The target, an XRE family transcriptional regulator from Clostridia (possibly a single domain of it): MKNKLKEIRKSLNMTGVELAKKVGVSHSLIYMIEGGYRNPSMKLAKKIAKTLGKSLDEIFFDDICHETLLKSNETA

The starting binder, a nanobody: QVQLVESGGGLVQAGGSLRLSCTASGRTSSIEVVAWFRQAPGKERDRVSAIYFDDNSTWYHDSVKGRFTISRDNAKNTVYLQMNSLKPEDTAVYYCAAWALDPDNPYFMDEYWGQGTQVTVSS

The two are predicted to dock like this:
């Protein structure tokens, strides 16, 4: 599944290694998610979103252009 | 191993209503998210609505808020999209997708898609 994790992480000046450390997973796991090879579980996706201060829908589940990227039930 | 079957598409006049159904089979207890997408000719596939199974919270694209309602019937393993006040710009193939937890790796979900159902809204 296509996602914006890498884009958003980089916009916050955070390395993949730093994100992995903050989330408590290997950086190879972060890279697999960023590359679209694996989809994170809801539990992991929510933890990543919280760590980045972004909504789940901003980072994940965005298969559409920018005009359709919107918050929803971001109540993490 | 999740299979999804959409139904309920068709031709309807503007202002009308349709209800789409997405019925899941297989390892349905592992499903964490179901979403509806649509793709109009010459356009990218857009996310329309989603329902998150952990807290039953919902998400809607701004273009459908107030007109579309996503809901779930646990007994039938079915997710519905009630589409009211339909407009010609809602014309698209509608797809349901599900994300189900990988039983061997709790960090990941696998993605499953239905075949799509055509919705055509005439003016």
């Amino acid at each position: 599944m296509k996602n914006k994790l890498k884009e958003i992480r980089k916009s916050l000046n955070m390395t993949g290694v730093e994100l992995a450390k903050k989330v408590g997973v290997s950086h190879s796991l972060i890279y697999m998610i960023e590359g679209g090879y694996r989809n994170p579980s809801m539990k992991l996706a929510k933890k990543i979103a919280k760590t980045l201060g972004k909504s789940l829908d901003e980072i994940f589940f965005d298969d559409i252009c920018h005009e359709t990227l919107l918050k929803s039930n971001e109540t993490a | 191993q999740v299979q999804l079957v959409e139904s309920g598409g068709g031709l309807v006049q503007a202002g009308g209503s349709l209800r789409l159904s997405c019925t899941a089979s297989g390892r349905t207890s592992s499903i964490e998210v179901v979403a509806w997408f649509r793709q109009a000719p010459g356009k990218e596939r857009d996310r329309v609505s989603a329902i998150y199974f952990d807290d039953n919270s919902t998400w809607y694209h701004d273009s459908v808020k107030g007109r579309f309602t996503i809901s779930r019937d646990n007994a039938k393993n079915t997710v519905y999209l009630q589409m009211n006040s339909l407009k010609p710009e809602d014309t698209a193939v509608y797809y349901c997708a599900a994300w189900a937890l990988d039983p061997d790796n709790p960090y990941f979900m696998d993605e499953y898609w239905g075949q799509g159902t055509q919705v055509t809204v005439s003016s």

The starting site centred on the target's Arg38 to Ser41 loop and the helices beside it. The nanobody's CDR3 ran along this loop, making backbone hydrogen bonds and laying Tyr107 and Phe108 against a largely hydrophobic patch. CDR1 and CDR2 gathered around target Met42, and salt bridges joined binder Asp54 to target Lys46 and binder Asp102 to target Arg38.

Residues are numbered sequentially along each chain, not by an antibody scheme, and every mutation was in the binder. All structures and effects here were computed, and none was confirmed by experiment.

The first step changed Glu32 to Trp and Ser57 to Leu. Glu32, in CDR1, had leaned on target Met42 and hydrogen-bonded to its backbone, while Ser57, in CDR2, had no lasting contact. The prediction was that binding went sharply down. No reliable complex emerged, so the starting design remained the current lead. Tryptophan cannot accept a hydrogen bond as glutamate does, which may have mattered, but the two mutations could not be separated.

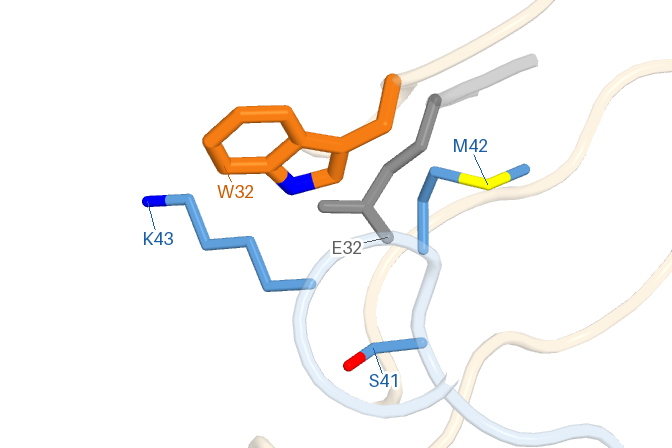
Glu32 to Trp near target Ser41, Met42 and Lys43, with the old side chain gray, the new one orange and the target's residues blue. Dashes in these pictures mark polar contacts in a single prediction; the discussion ignores those that don't recur across predictions.

The next step changed Phe108 to Glu. The ring had rested against target Leu29, Met32, Ile33 and Arg38. The predicted consequence was greatly weakened binding, with no trustworthy placement of the nanobody. A carboxylate is costly to bury among hydrophobic side chains, and the nearby arginine evidently did not compensate.

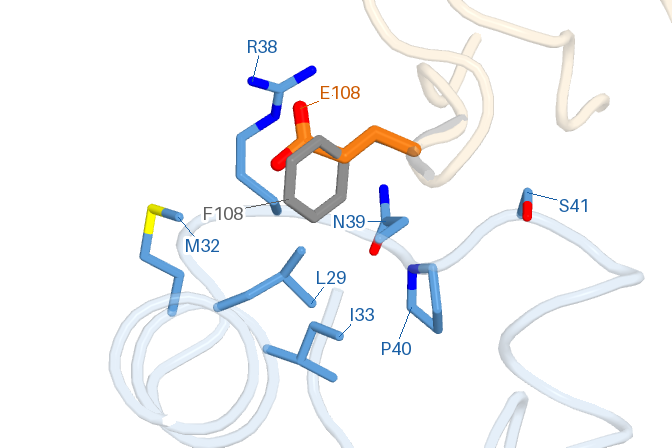
Phe108 to Glu, laid onto the earlier design's pose, among target Leu29, Met32, Ile33 and Arg38.

Then came Tyr107 to Asp with Phe108 to Gly. Tyr107 had covered target Val25, Leu29 and Leu44 and shared a backbone hydrogen bond with Ser41, while Phe108 occupied the adjoining patch. Introducing the pair brought a steep decline in predicted binding, and the docking became uncertain. Removing both rings probably left CDR3 little with which to cover this greasy surface.

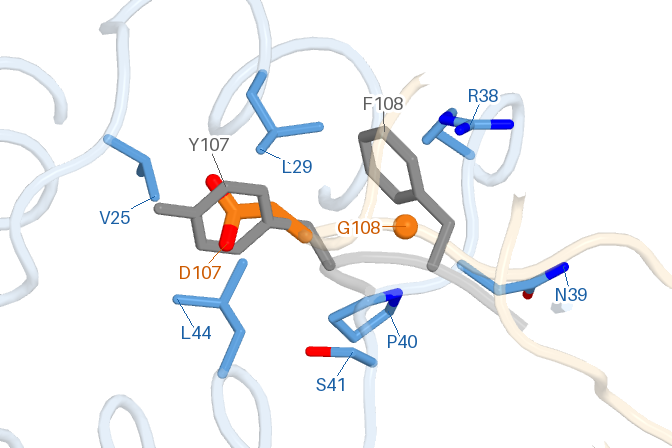
Tyr107 to Asp and Phe108 to Gly near target Val25, Leu29, Arg38 and Leu44.

Another step changed Trp59 to Arg in CDR2, where the tryptophan had made no consistent contact with the target. This variant was predicted to be far better able to bind, and it became the current lead. Arg59 lay against target Asp57 and formed a salt bridge with it. The nanobody also shifted, and its Tyr52 reached target Leu56. A long, positive side chain facing an acidic residue plausibly supplied a new anchor away from CDR3.

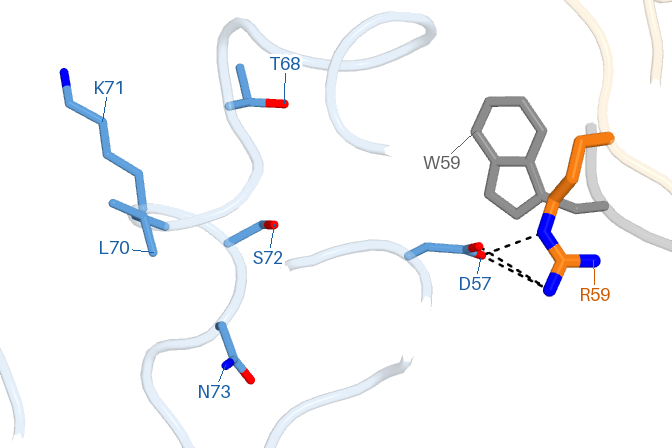
Trp59 to Arg, with target Asp57, Thr68, Leu70 and Lys71.

With Arg59 carried forward, Glu32 to Leu was combined with Phe108 to Glu. The old residues had held target Met42 and the patch around target Leu29, respectively. For binding, the pair was expected to be far inferior to the current lead, and no dependable structure resulted. Glu108 had already done comparable damage alone, so little could be learned about Leu32.

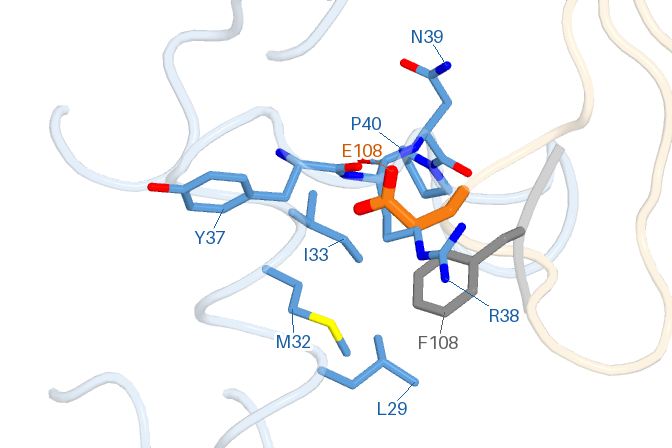
Phe108 to Glu, laid onto the earlier design's pose, near target Leu29, Met32, Ile33 and Arg38.

Tyr107 to Phe followed, removing only the hydroxyl from the ring that met target Val25, Leu29 and Leu44. The computed outcome was a complex of about the same stability, and the current lead kept its tyrosine. Phe107 retained both leucines and the backbone bond to target Ser41, losing only Val25. The hydroxyl and the Val25 contact therefore seemed dispensable.

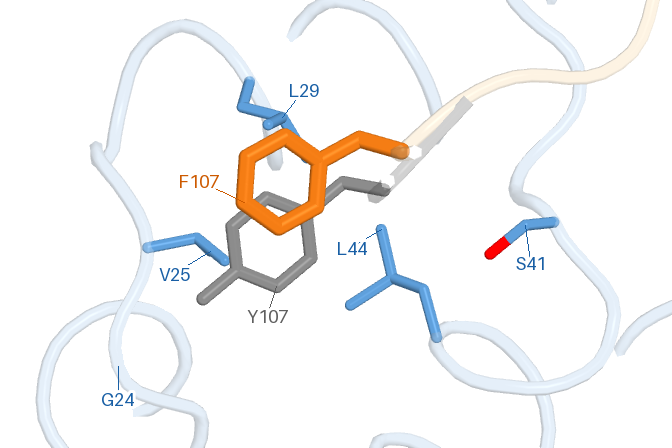
Tyr107 to Phe beside target Val25, Leu29, Ser41 and Leu44.

The next step paired Tyr107 to Thr with Phe108 to Gln, replacing the two rings that shared target Leu29 and spanned the hydrophobic patch. Here predicted binding was plainly down. Thr107 kept only the backbone bond to target Ser41, and Gln108 touched only target Arg38, to which it hydrogen-bonded. Framework Arg47 gained a contact with target Asp63. These additions apparently could not repay the hydrophobic contacts lost at both positions.

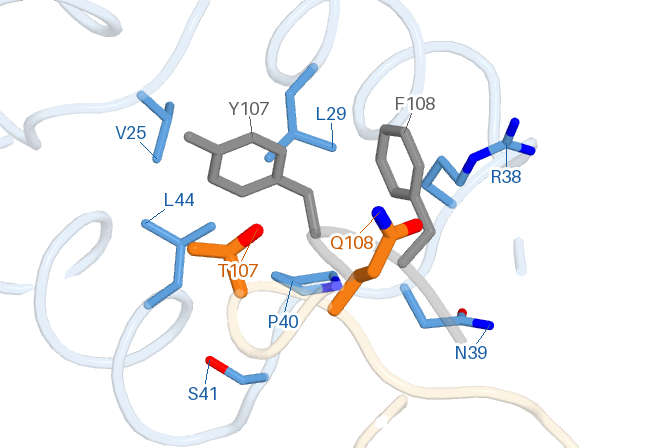
Tyr107 to Thr and Phe108 to Gln, with target Val25, Leu29, Arg38, Ser41 and Leu44.

Phe108 to Trp then enlarged the ring that sat against target Leu29, Met32, Ile33 and Arg38. The modelled consequence was weakened binding. Trp108 still met Leu29 and Arg38 but no longer reached Met32 or Ile33. The larger indole probably could not settle as deeply, suggesting that shape mattered here as well as hydrophobicity.

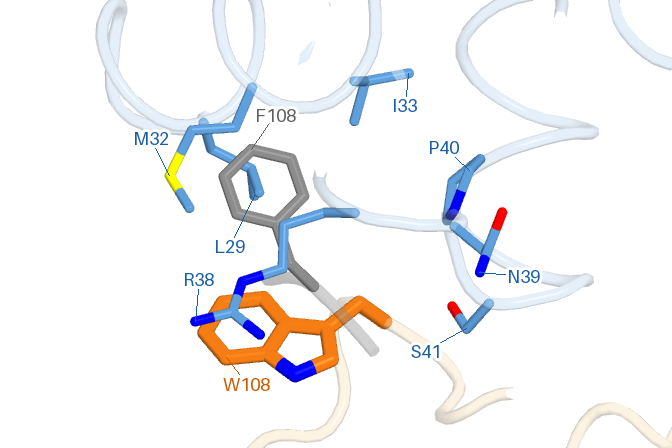
Phe108 to Trp among target Leu29, Met32, Ile33 and Arg38.

Tyr107 to His came together with Glu111 to Thr. The tyrosine had lain across target Val25, Leu29 and Leu44, whereas Glu111, further along CDR3, only grazed target Asn39. Introducing both gave no real shift in predicted binding, and neither was kept. The nanobody moved, His107 held both leucines and the backbone bond to target Ser41, and Thr111 hydrogen-bonded to Asn39. A smaller, more polar ring seemed adequate at 107, although opposing effects of the two mutations could have cancelled.

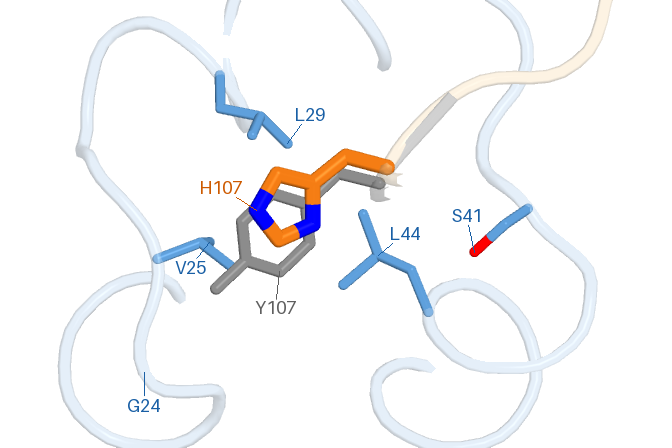
Tyr107 to His beside target Val25, Leu29, Ser41 and Leu44.

Next were Arg59 to Met and Phe108 to Ser. Arg59 had been paired with target Asp57, and Phe108 had filled the patch around target Met32 and Ile33. The variant was predicted to be much less able to bind, and it had no credible binding mode. Methionine cannot form a salt bridge and serine offers little nonpolar surface, so either mutation could have contributed.

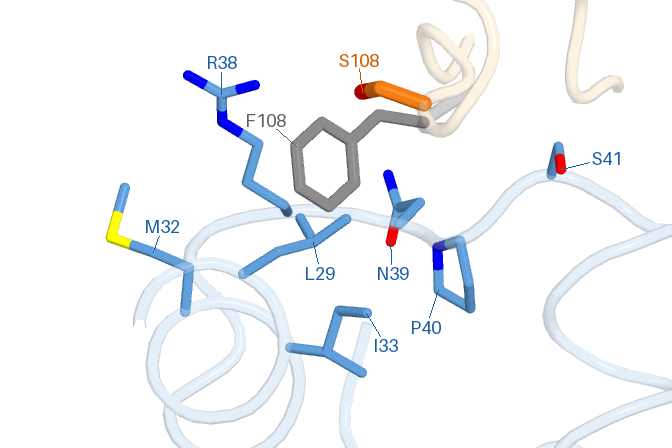
Phe108 to Ser near target Leu29, Met32, Ile33 and Arg38.

A further step changed Asp54 to Pro and Leu101 to Phe. Asp54, in CDR2, had formed the salt bridge to target Lys46, while Leu101, in CDR3, merely brushed target Ser41. In predicted binding, this design fell far below the current lead, and its position on the target was unresolved. Proline removed the charge and may have bent CDR2, though crowding by the new phenylalanine was also possible.

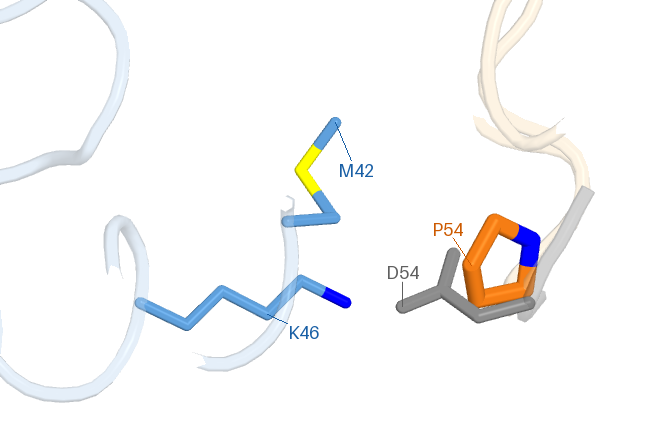
Asp54 to Pro, with target Met42 and Lys46.

Glu32 to Phe was then tried with Tyr107 to Glu. Glu32 had bonded to the backbone of target Met42, and Tyr107 had covered target Val25, Leu29 and Leu44. The computed outcome was a severely destabilized complex, too uncertain for its contacts to be read. Losing a hydrogen bond acceptor and putting a charge beside leucines were both plausible causes.

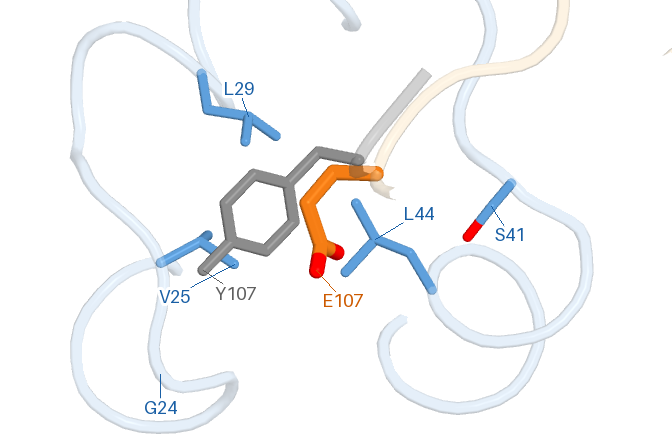
Tyr107 to Glu near target Val25, Leu29, Ser41 and Leu44.

The following step changed Pro106 to His and Met109 to Tyr, both in CDR3. The backbone of Pro106 had hydrogen-bonded to target Ser41. Met109 had shared a backbone bond with target Asn39 and rested on Pro40 and Ser41. The forecast was that binding went down. Those contacts survived, and Tyr109 added a hydrogen bond to the backbone of target Met42. However, the nanobody shifted, and although it gained contacts elsewhere, including with target Pro40 and Asp63, its Glu32 and Val33 both let go of Met42. That loss of CDR1's hold may have outweighed the gains.

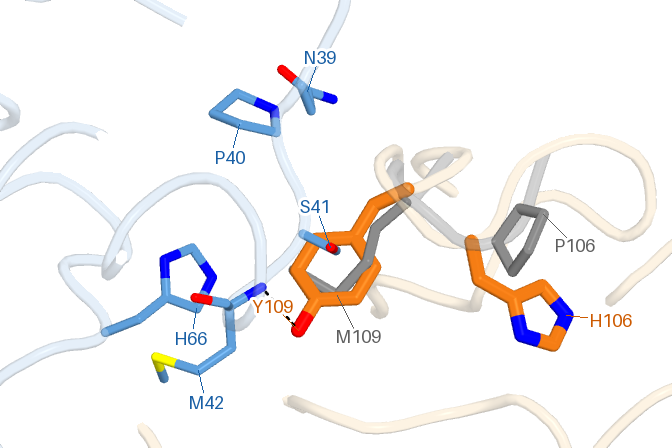
Pro106 to His and Met109 to Tyr, with the old binder laid onto the new pose, along target Asn39, Pro40, Ser41 and Met42.

Glu32 to Tyr was made alone, at the residue that touched both the side chain and the backbone of target Met42. The expected consequence was weaker binding. Tyr32 still touched Met42 but made no hydrogen bond, and binder Val33 lost its contact there even as Met109 gained one. Binder Asp62 also came close to the like-charged target Glu67. Glutamate's hydrogen bond probably helped to seat CDR1, which would fit the paired mutations to Trp, Leu and Phe as well.

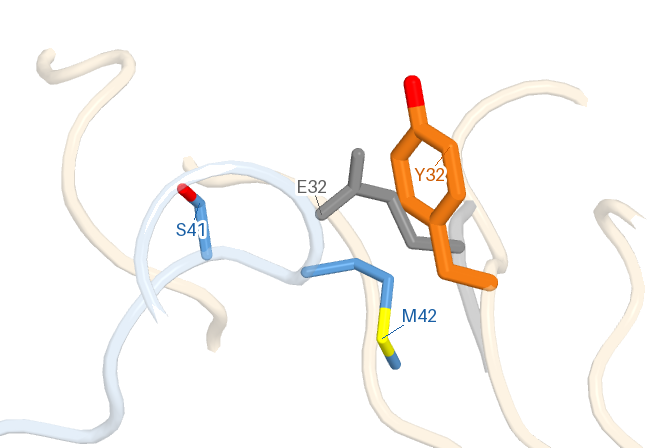
Glu32 to Tyr beside target Ser41 and Met42.

Trp99 to Asn altered a CDR3 residue that lay against target Met1 and Asn39 in the current lead. Introducing it produced a large decline in predicted binding, with no convincing arrangement of the two chains. Asparagine lacks the indole's broad face, which may have both covered the target and braced CDR3.

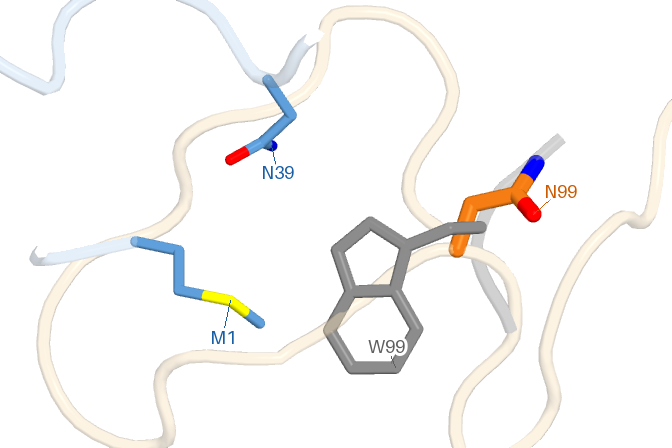
Trp99 to Asn, laid onto the earlier design's pose, near target Met1 and Asn39.

Phe108 to Gln was then joined with Met109 to Tyr. The phenylalanine had occupied the patch at target Leu29, Met32 and Ile33, and the methionine had followed target Asn39 to Ser41. This variant was predicted to be far less able to bind, and it could not be placed with confidence. Each mutation had appeared earlier in a pair with a milder predicted loss. Together they may have disturbed both the hydrophobic anchor and the loop contact beside it.

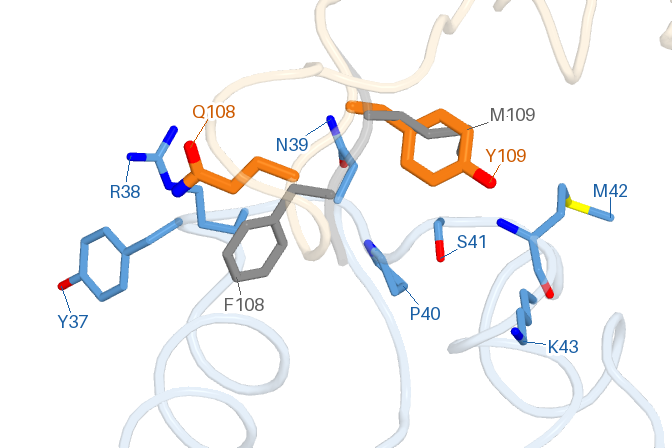
Phe108 to Gln and Met109 to Tyr, laid onto the earlier design's pose, along target Arg38 to Met42.

Thr58 to Ala came with Glu111 to Leu. Thr58, in CDR2, had no persistent contact, and Glu111 only skimmed target Asn39. For binding, the pair was predicted to be plainly superior to the current lead, and both mutations were kept. Ala58 formed a backbone hydrogen bond with target Glu67, while Leu111 made only glancing contact with target Met1 and Asn39. Binder Phe37 reached target Met1, Arg47 met target Asp63, and Arg59 added target Cys65. Closer engagement of the target's C-terminal loop may explain the gain, but neither mutation could be credited alone.

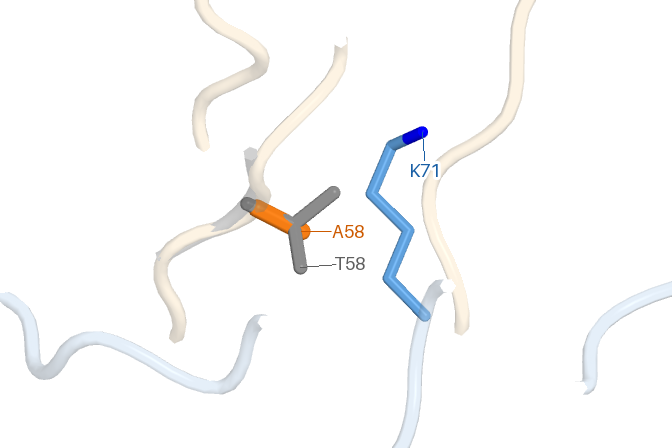
Thr58 to Ala, with the old binder laid onto the new pose, near target Lys71.

That design, carrying Trp59 to Arg, Thr58 to Ala and Glu111 to Leu, was the best overall. It was predicted to bind far better than the start, though confidence in its interface was only moderate.

Its sequence: QVQLVESGGGLVQAGGSLRLSCTASGRTSSIEVVAWFRQAPGKERDRVSAIYFDDNSARYHDSVKGRFTISRDNAKNTVYLQMNSLKPEDTAVYYCAAWALDPDNPYFMDLYWGQGTQVTVSS

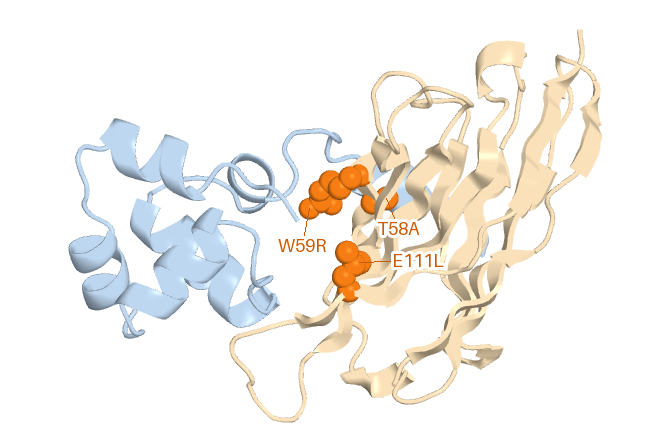
The whole final complex, with the target pale blue, the binder pale orange and the side chains that differ from the start as orange spheres.

Taken together, the predictions favored a CDR3 that bonded through its backbone to target Asn39 and Ser41 while presenting rings to the neighbouring surface. Binder position 108 did best with phenylalanine against target Leu29, Met32 and Ile33. Position 107 was more forgiving, accepting Tyr, Phe or, in a pair, His over target Leu29 and Leu44. Position 99 favored its broad tryptophan beside target Met1 and Asn39.

Around this core, the predictions favored well-placed polar partners: binder Glu32 for the backbone of target Met42 and, above all, binder Arg59 for target Asp57. The best design also retained Asp54 opposite target Lys46 and Met109 along the central loop, though neither was tested alone. Its Ala58 and Leu111 came as a pair, and its Ala58 and Tyr60 made backbone bonds to target Glu67 and Cys65.

The predictions argued against acidic, small or oversized residues at 108, removing both rings at 107 and 108, swapping Trp99 for a small polar residue, and trading the hydrogen bond of Glu32 for bulk.